Biochemist: What are we starting from?

The target, a salivary secreted peptide from Ditrysia: MRAFTVLLIACLLSACSAQSHDLSLGQLTYRDIVLYKINEYKYGFPFIVRTSEIEYPEPGQQNFAYISAIYVKDHYTDGNGGYPIVKSGGVGQKFVKLKLKSQRGHGFNFTVTIYGKY

The starting minibinder, 93 residues long: DEEKELEEKMDQVDDIFNQFPDETLERFHQLLNQGKADEALEILKKLREDNKDNEIIARGFQMMIEKLKEAPEEEVPGFWEKVVMYFLAILAQ

In silico complex, binder last:
């Protein structure tokens, strides 16, 4: 009886914490630095899907560091946040192209942090 | 089928709205929700002028201008749904 109750409570706590759509790719390595960090927000409109595209390095810039990790923090905690999608590049590459896509009728609020070292 | 075609048209409407400045659309939507039709009309006129080279988009904004001018005050806060429906109707032609 007690073990079942503890398991049920643990399951409920885990479900409550799973209402964000974070993305974690790769792993931080020793002495990695922040290569790029950006906040990306879109206002939500009824019936509309919102999108943003993020490129690192930005067009016309060069990057010589390999990407070790990419973290996308979804600031929504209620399940209404969007979804980050890797379009090209990423961990192990010198570039990445991300698409941030809302749920229909909602916006999004993400922070994208890219780690690596030269 | 009809569901797949509707989804494809909604994707096109999404693409249309995502090309406009986010601040402009946010302000327009907020003005509608506040019942401020005259200020919302000025934003629609600016959007039409800024997109005059795209016939589909310009016609959509012109229709919205005409319909918002005719809208009773109590229907202004719900006007956003009509905006979306007007672009769907234009794309169906």

How do they sit together?

Structural biologist: The structures are modeled, so every effect on binding is a prediction, not a measurement. Binder helices 1, 2 and 5 meet the target's loop from Y43 to V49, along with its R50 and R104. Substitutions always refer to the binder, and each mutant is built on and compared with the best design so far.

Biochemist: Binder D14 hydrogen-bonds to target V49's backbone and pairs with target R104, D22 pairs with target R50, and L25 rests on target F45. What affinity change is expected for D14E, D22I and L25T?

Structural biologist: A large predicted decrease, with no reliable pose. Isoleucine cannot form a salt bridge and glutamate may be too long, but their effects aren't separable.

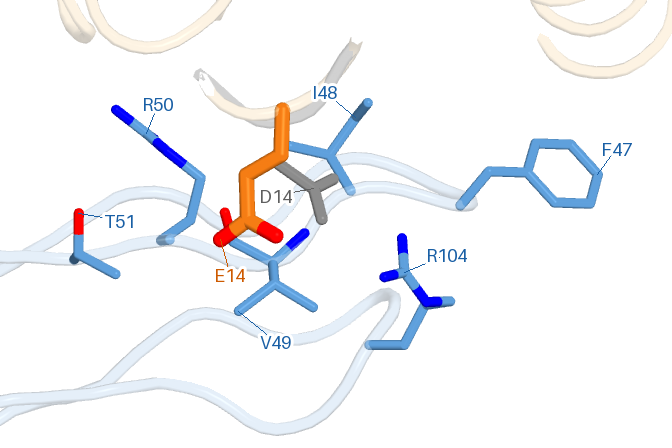
D14E overlaid on the earlier pose near target V49 and R104, with the old side chain gray, the new one orange and target residues blue. In every panel, a dashed line is a polar contact in that particular model; the text follows the consensus of the predictions, so the two can differ.

Biochemist: Binder E81 lies against target F47. How does binding shift with E81Q plus D14P and D22S, which replace those two salt-bridging aspartates?

Structural biologist: Sharply downward in the prediction, and the placement is uncertain. Both bridging charges go, and proline may distort helix 1.

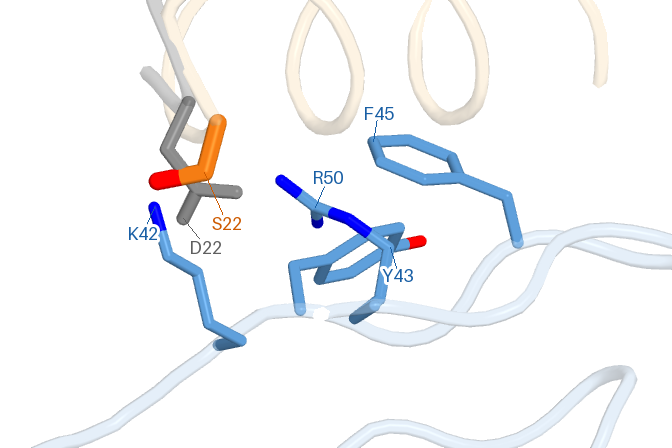
D22S overlaid on the earlier pose near target K42, Y43 and R50.

Biochemist: Binder N18 hydrogen-bonds to target V49 and R50, H29 to target Y43, and W80 to target P46. Does the N18H, H29Y, W80V mutant lose affinity?

Structural biologist: Yes, predicted affinity is lost. Y29 still meets target F45 and P46, but H18 and V80 only graze the target. The missing hydrogen bonds plausibly contribute.

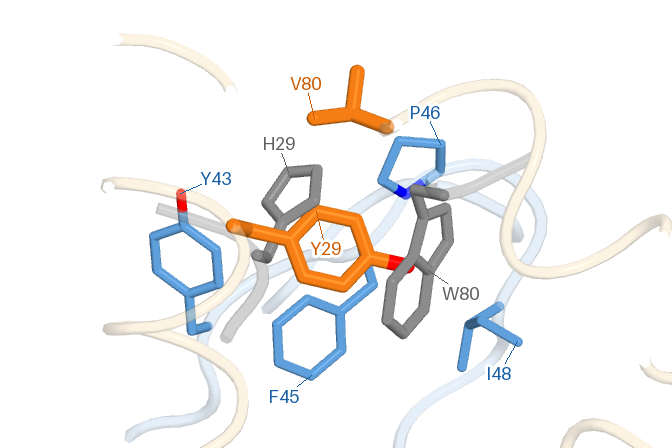
H29Y and W80V beside target Y43, F45 and P46.

Biochemist: Binder E26 touches target Y43, A92 has no steady partner, and N18 bonds as before. Do N18D, E26Q and A92L reduce the hold?

Structural biologist: No, the modeled hold is about the same. D18 pairs with target R50 and bonds to target T51, perhaps offsetting losses such as binder H29's contact with target Y43.

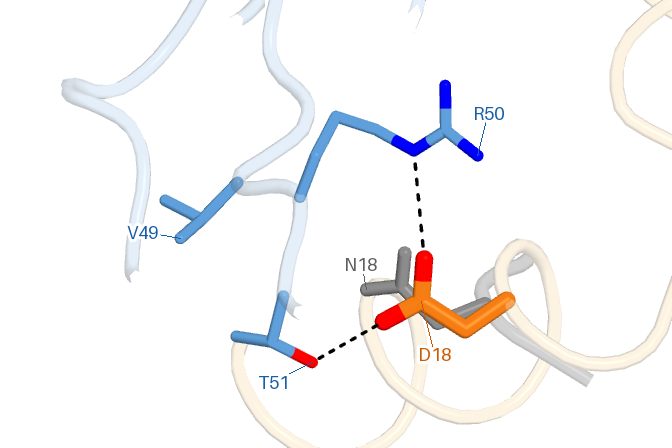
N18D beside target V49, R50 and T51.

Biochemist: Binder W80 covers target F45 and P46, while E2 makes no steady contact. Which direction does binding move with E2P and W80Y?

Structural biologist: Upward, by prediction, so both carry forward. Y80 keeps the packing without the backbone bond, binder F17 gains target F45, and N18 reaches target T51's backbone. A smaller ring may let the loop settle, though proline could also help at the helix's start.

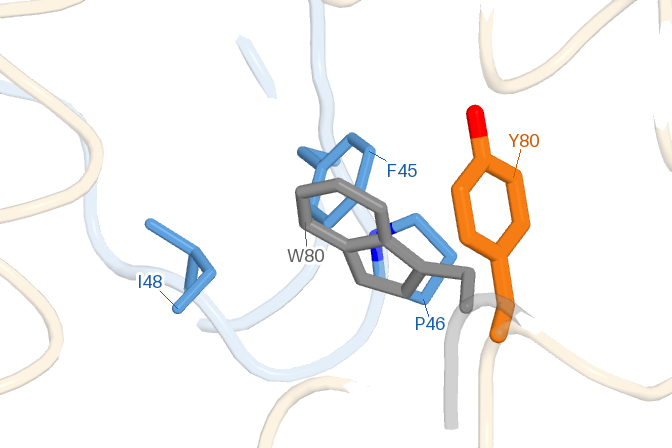
W80Y beside target F45, P46 and I48.

Biochemist: Binder F28 touches target F45, E81 target F47, and V84 target F47 and I48. What change is expected from F28Y, E81W and V84L?

Structural biologist: A decrease in predicted affinity. The larger side chains keep their aromatic partners, but L84 lacks the contact with target I48. Extra bulk may fit poorly here.

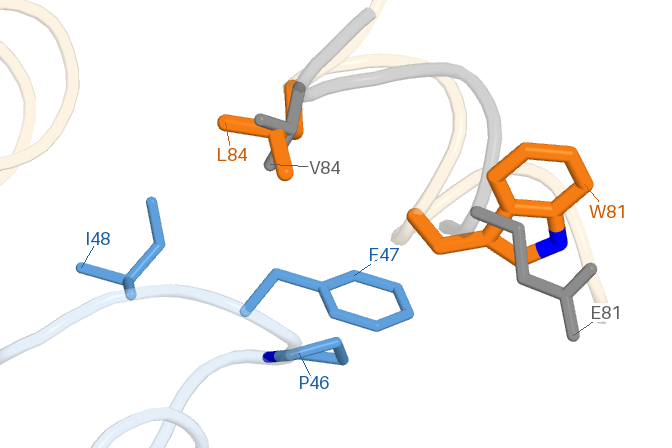
V84L and E81W beside target P46, F47 and I48.

Biochemist: Binder V13 grazes target I48, while D14 and N18 both bond to target V49's backbone. How does binding shift with V13A, D14N and N18D?

Structural biologist: Far downward, as modeled. D18 pairs with target R50, but neither new polar residue holds that backbone, and the bridge from position 14 to target R104 disappears. N18D was tolerated earlier, so suspicion falls on D14N.

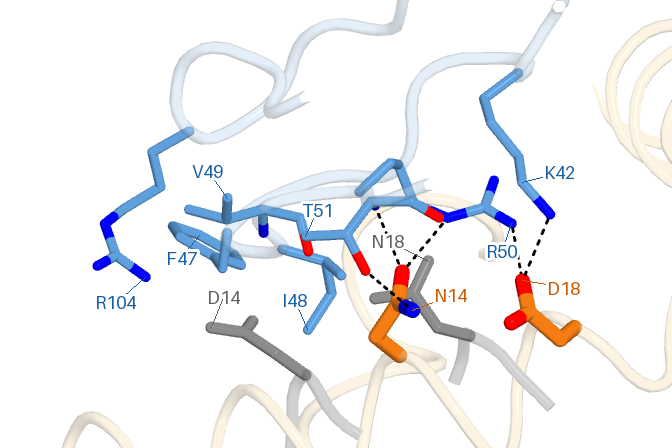
N18D and D14N beside target V49, R50 and R104.

Biochemist: Suppose D14N and N18D replace those backbone partners alongside L88I, at a position without steady contact. Is affinity lost?

Structural biologist: Yes, the predicted loss is large. N14 now bonds to target R50, D18 pairs with target K42 and R50, and I88 stays unengaged. These contacts apparently cannot replace the original network.

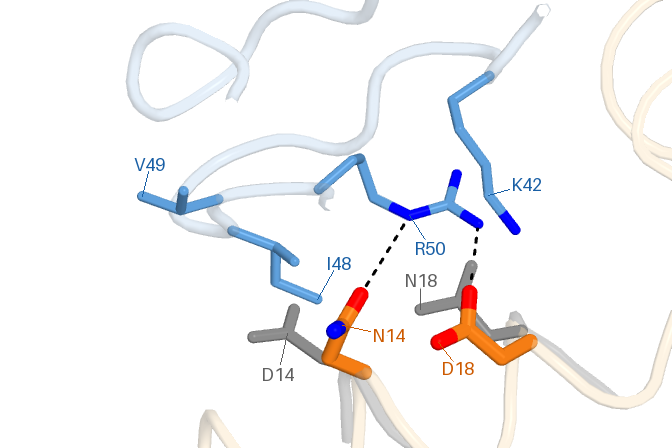
D14N and N18D near target K42, I48 and R50, with the old binder overlaid on the new pose.

Biochemist: D14W and N18W replace the same backbone partners, and Y80W alters the ring against target F45 and P46. Do they reduce the hold?

Structural biologist: Yes, the predicted hold is greatly reduced, and no dependable pose emerges. Tryptophans at 14 and 18 probably crowd a site suited to short polar groups.

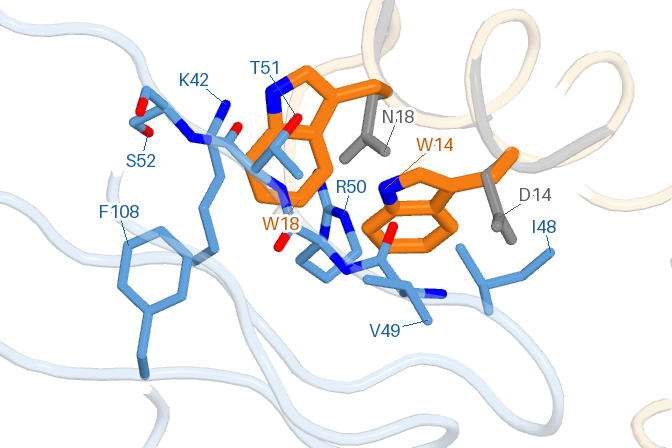
D14W and N18W overlaid on the earlier pose near target V49, R50 and T51.

Biochemist: Binder D22 touches target K42, bonds to target Y43's backbone and pairs with target R50. E81 meets target F47. Which way does binding move with D22K and E81M?

Structural biologist: Steeply downward in the prediction, without a trustworthy pose. Target K42 and R50 would likely repel the lysine.

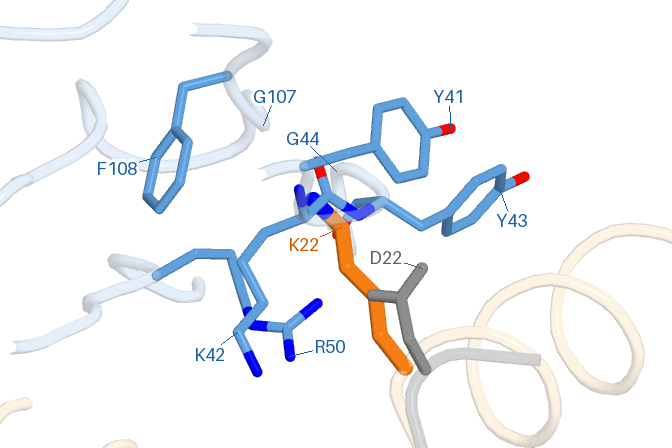
D22K overlaid on the earlier pose near target K42, Y43 and R50.

Biochemist: Binder N18 bonds to target V49, R50 and T51, and L25 brushes target Y43, F45 and R50. What is expected of N18Y with L25Q?

Structural biologist: A large decrease in computed affinity, with the placement unresolved. Tyrosine probably cannot reproduce asparagine's compact bonding, and glutamine puts a polar group beside an aromatic patch.

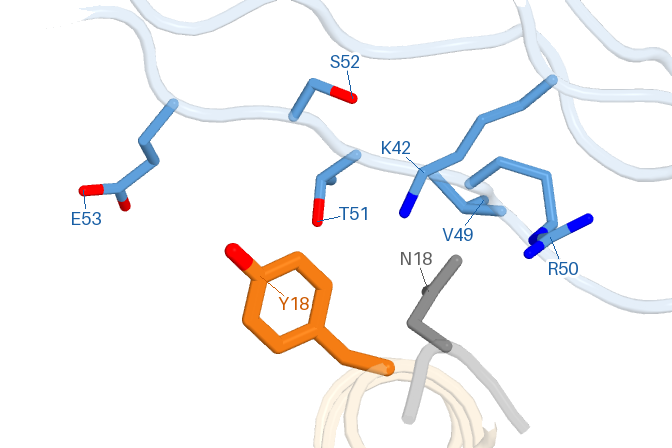
N18Y near target V49, R50 and T51.

Biochemist: Binder N18 and D22 both engage target R50, and Y80 covers target F45 and P46. How does binding shift, if at all, with N18D, D22Q and Y80A?

Structural biologist: Predicted binding hardly shifts, so none is kept. D18 pairs with target R50, Q22 retains the bond to target Y43's backbone, and A80 keeps both partners. Position 80 seems not to need a ring.

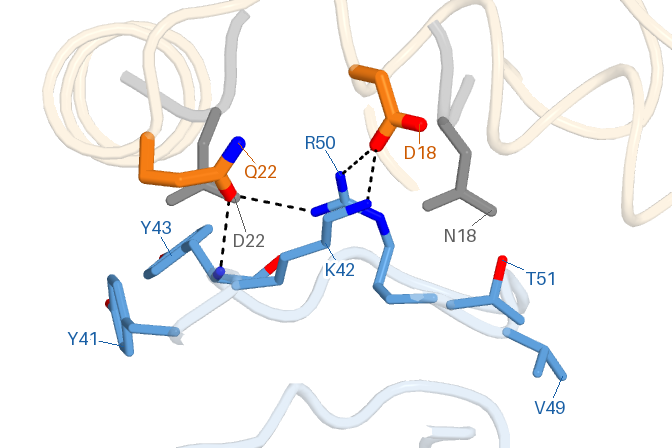
D22Q and N18D beside target Y41, K42, Y43 and R50.

Biochemist: Binder D11 now only skims target R104, while L25 brushes target F45 and F28 rests on it. Does the D11N, L25K, F28I mutant lose affinity?

Structural biologist: Yes, a great deal by prediction, and its pose is uncertain. Lysine may be unwelcome between target F45 and the positive R50, and isoleucine may pack less well than the ring.

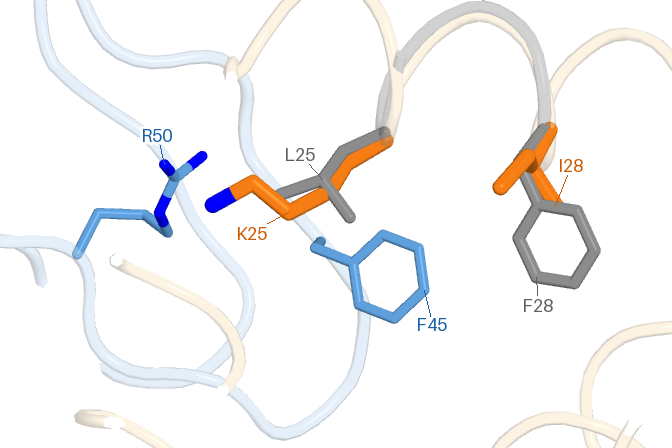
L25K and F28I overlaid on the earlier pose near target F45 and R50.

Biochemist: D22E lengthens the partner of target R50, and Y80F trims the ring against target F45 and P46. Do they weaken the hold?

Structural biologist: Yes, the modeled hold weakens. Both residues keep their contacts, so those don't explain it. Elsewhere, binder F17 loses target F45 and N18 loses target T51, which suggests a less favorable seating.

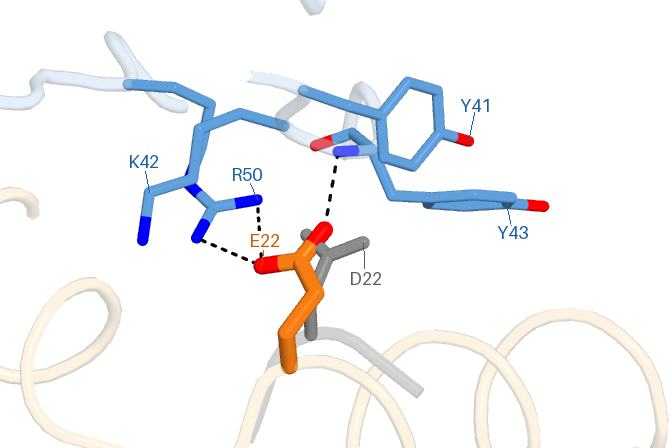
D22E beside target K42, Y43 and R50.

Biochemist: Binder D22 and E26 both touch target Y43, and Y80 still covers target F45 and P46. Where does binding move with D22N, E26V and Y80A?

Structural biologist: Upward in the prediction, making this the best design so far. N22 gives up the salt bridge but bonds to the backbones of target Y41 and Y43, while V26 and A80 preserve the packing. The added backbone bond may help, though no substitution is isolated.

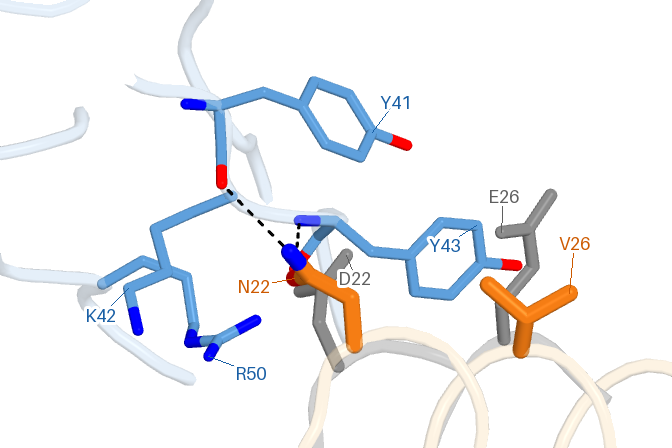
D22N and E26V beside target Y41, K42, Y43 and R50.

Biochemist: Binder D14 holds target V49 and R104, L25 grazes target F45, and V26 meets target Y43. What change is expected with D14T, L25F and V26R?

Structural biologist: A large drop in predicted affinity. F25 lies against target F45 and R50, and R26 keeps target Y43. T14 touches target V49 but has neither the backbone bond nor the salt bridge, a likely cost.

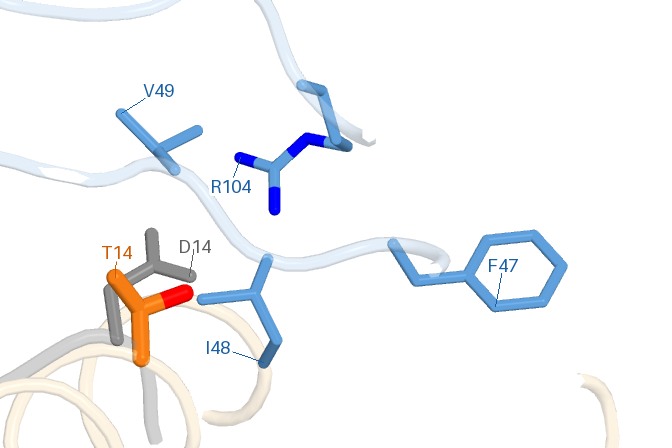
D14T beside target I48, V49 and R104.

Biochemist: Binder D11 and L25 touch the target lightly, whereas H29 bonds to target Y43 and contacts target F45 and P46. How does binding shift with D11H, L25F and H29F?

Structural biologist: Far downward, as computed. H11 has no steady partner. Both new rings meet target F45, while binder F28, A80 and V83 lose it. They may displace those neighbors, and F29 cannot make histidine's hydrogen bond.

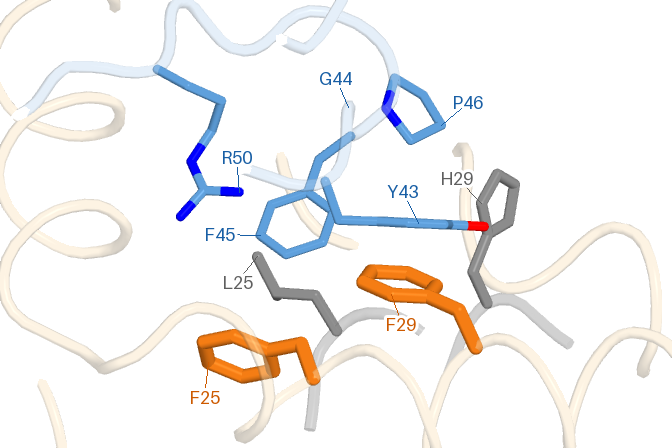
H29F and L25F beside target Y43, F45 and P46.

Biochemist: Binder V26 touches target Y43, while M64 and A92 have no lasting contact. Does the V26E, M64S, A92M mutant lose affinity?

Structural biologist: No, it gains predicted affinity, and all three are kept. E26 still meets target Y43, and S64 and M92 remain unengaged. Binder E81 and M85 gain target F47, and V84 gains target F45, although N22 loses its bond to target Y41. Helix 5 may seat better, but the contacts don't reveal which substitution is responsible.

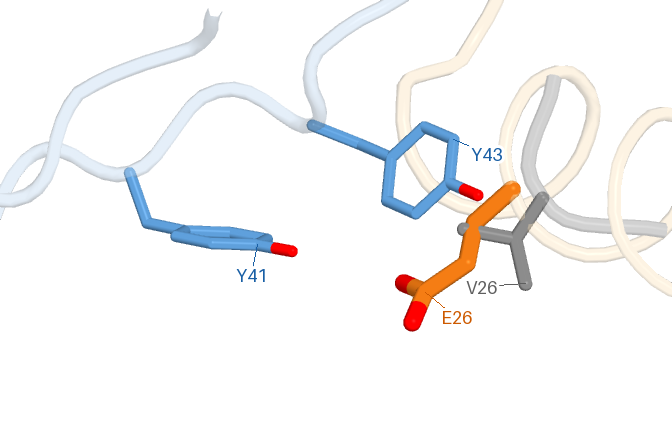
V26E beside target Y41 and Y43.

Biochemist: Binder D14 holds target V49 and R104, F17 lies on target F45 and I48, and A80 on target F45 and P46. Do D14M, F17I and A80V reduce the hold?

Structural biologist: Yes, the predicted hold is much reduced. I17 and V80 keep their partners, but M14 offers only nonpolar contact with target I48 and V49, and binder H29 loses its bond to target Y43. Losing aspartate's polar links is again a plausible cause.

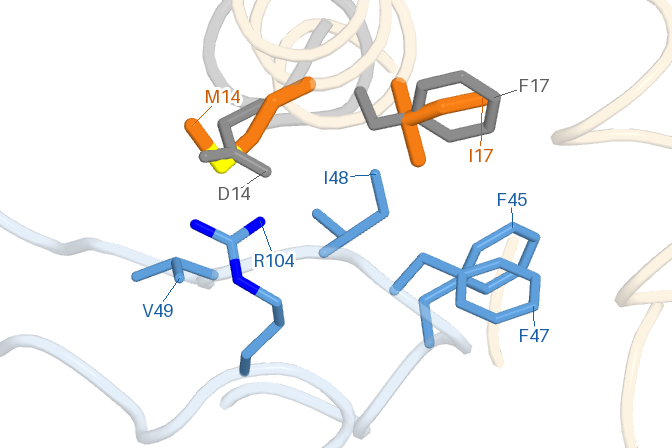
D14M and F17I beside target F45, I48, V49 and R104.

Biochemist: Which design comes out best overall?

Structural biologist: The one carrying E2P, D22N, M64S, W80A and A92M relative to the start, with E26 restored. Its predicted binding is far better than the starting design's, and its interface is modeled with confidence.

Its sequence: DPEKELEEKMDQVDDIFNQFPNETLERFHQLLNQGKADEALEILKKLREDNKDNEIIARGFQMSIEKLKEAPEEEVPGFAEKVVMYFLAILMQ

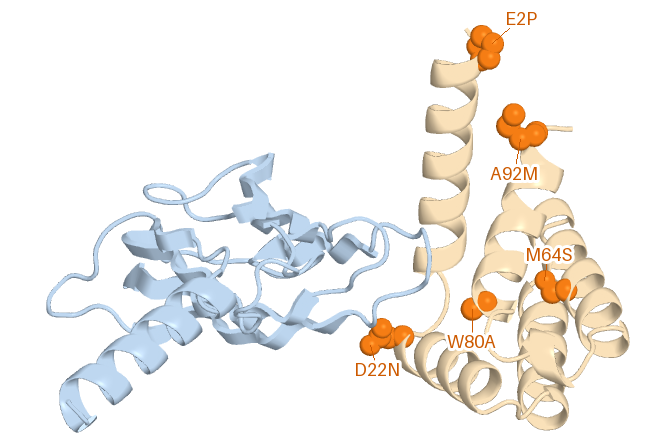
The final complex, with the target pale blue, the binder pale orange and side chains that differ from the start as orange spheres.

Biochemist: So what does this target want from a binder?

Structural biologist: The predictions favor short polar side chains that bond to its exposed backbone. Binder D14 holds target V49 and pairs with target R104, and every mutant replacing it fares far worse, though always with other substitutions present. Asparagine suits binder position 18, against target V49, R50 and T51, although aspartate can be tolerated. It also suits position 22, by target Y43, where a negative charge isn't required.

They also favor close packing around target F45, P46, F47 and I48, supplied by binder F17, L25, F28, A80, E81, V84 and M85, with H29 bonding to target Y43. Alanine is enough at 80. Since the substitutions come in groups, the cautions are inferences: avoid aromatic rings at 14 and 18, lysine near target R50, polar or bulky replacements for L25, and larger rings in place of H29.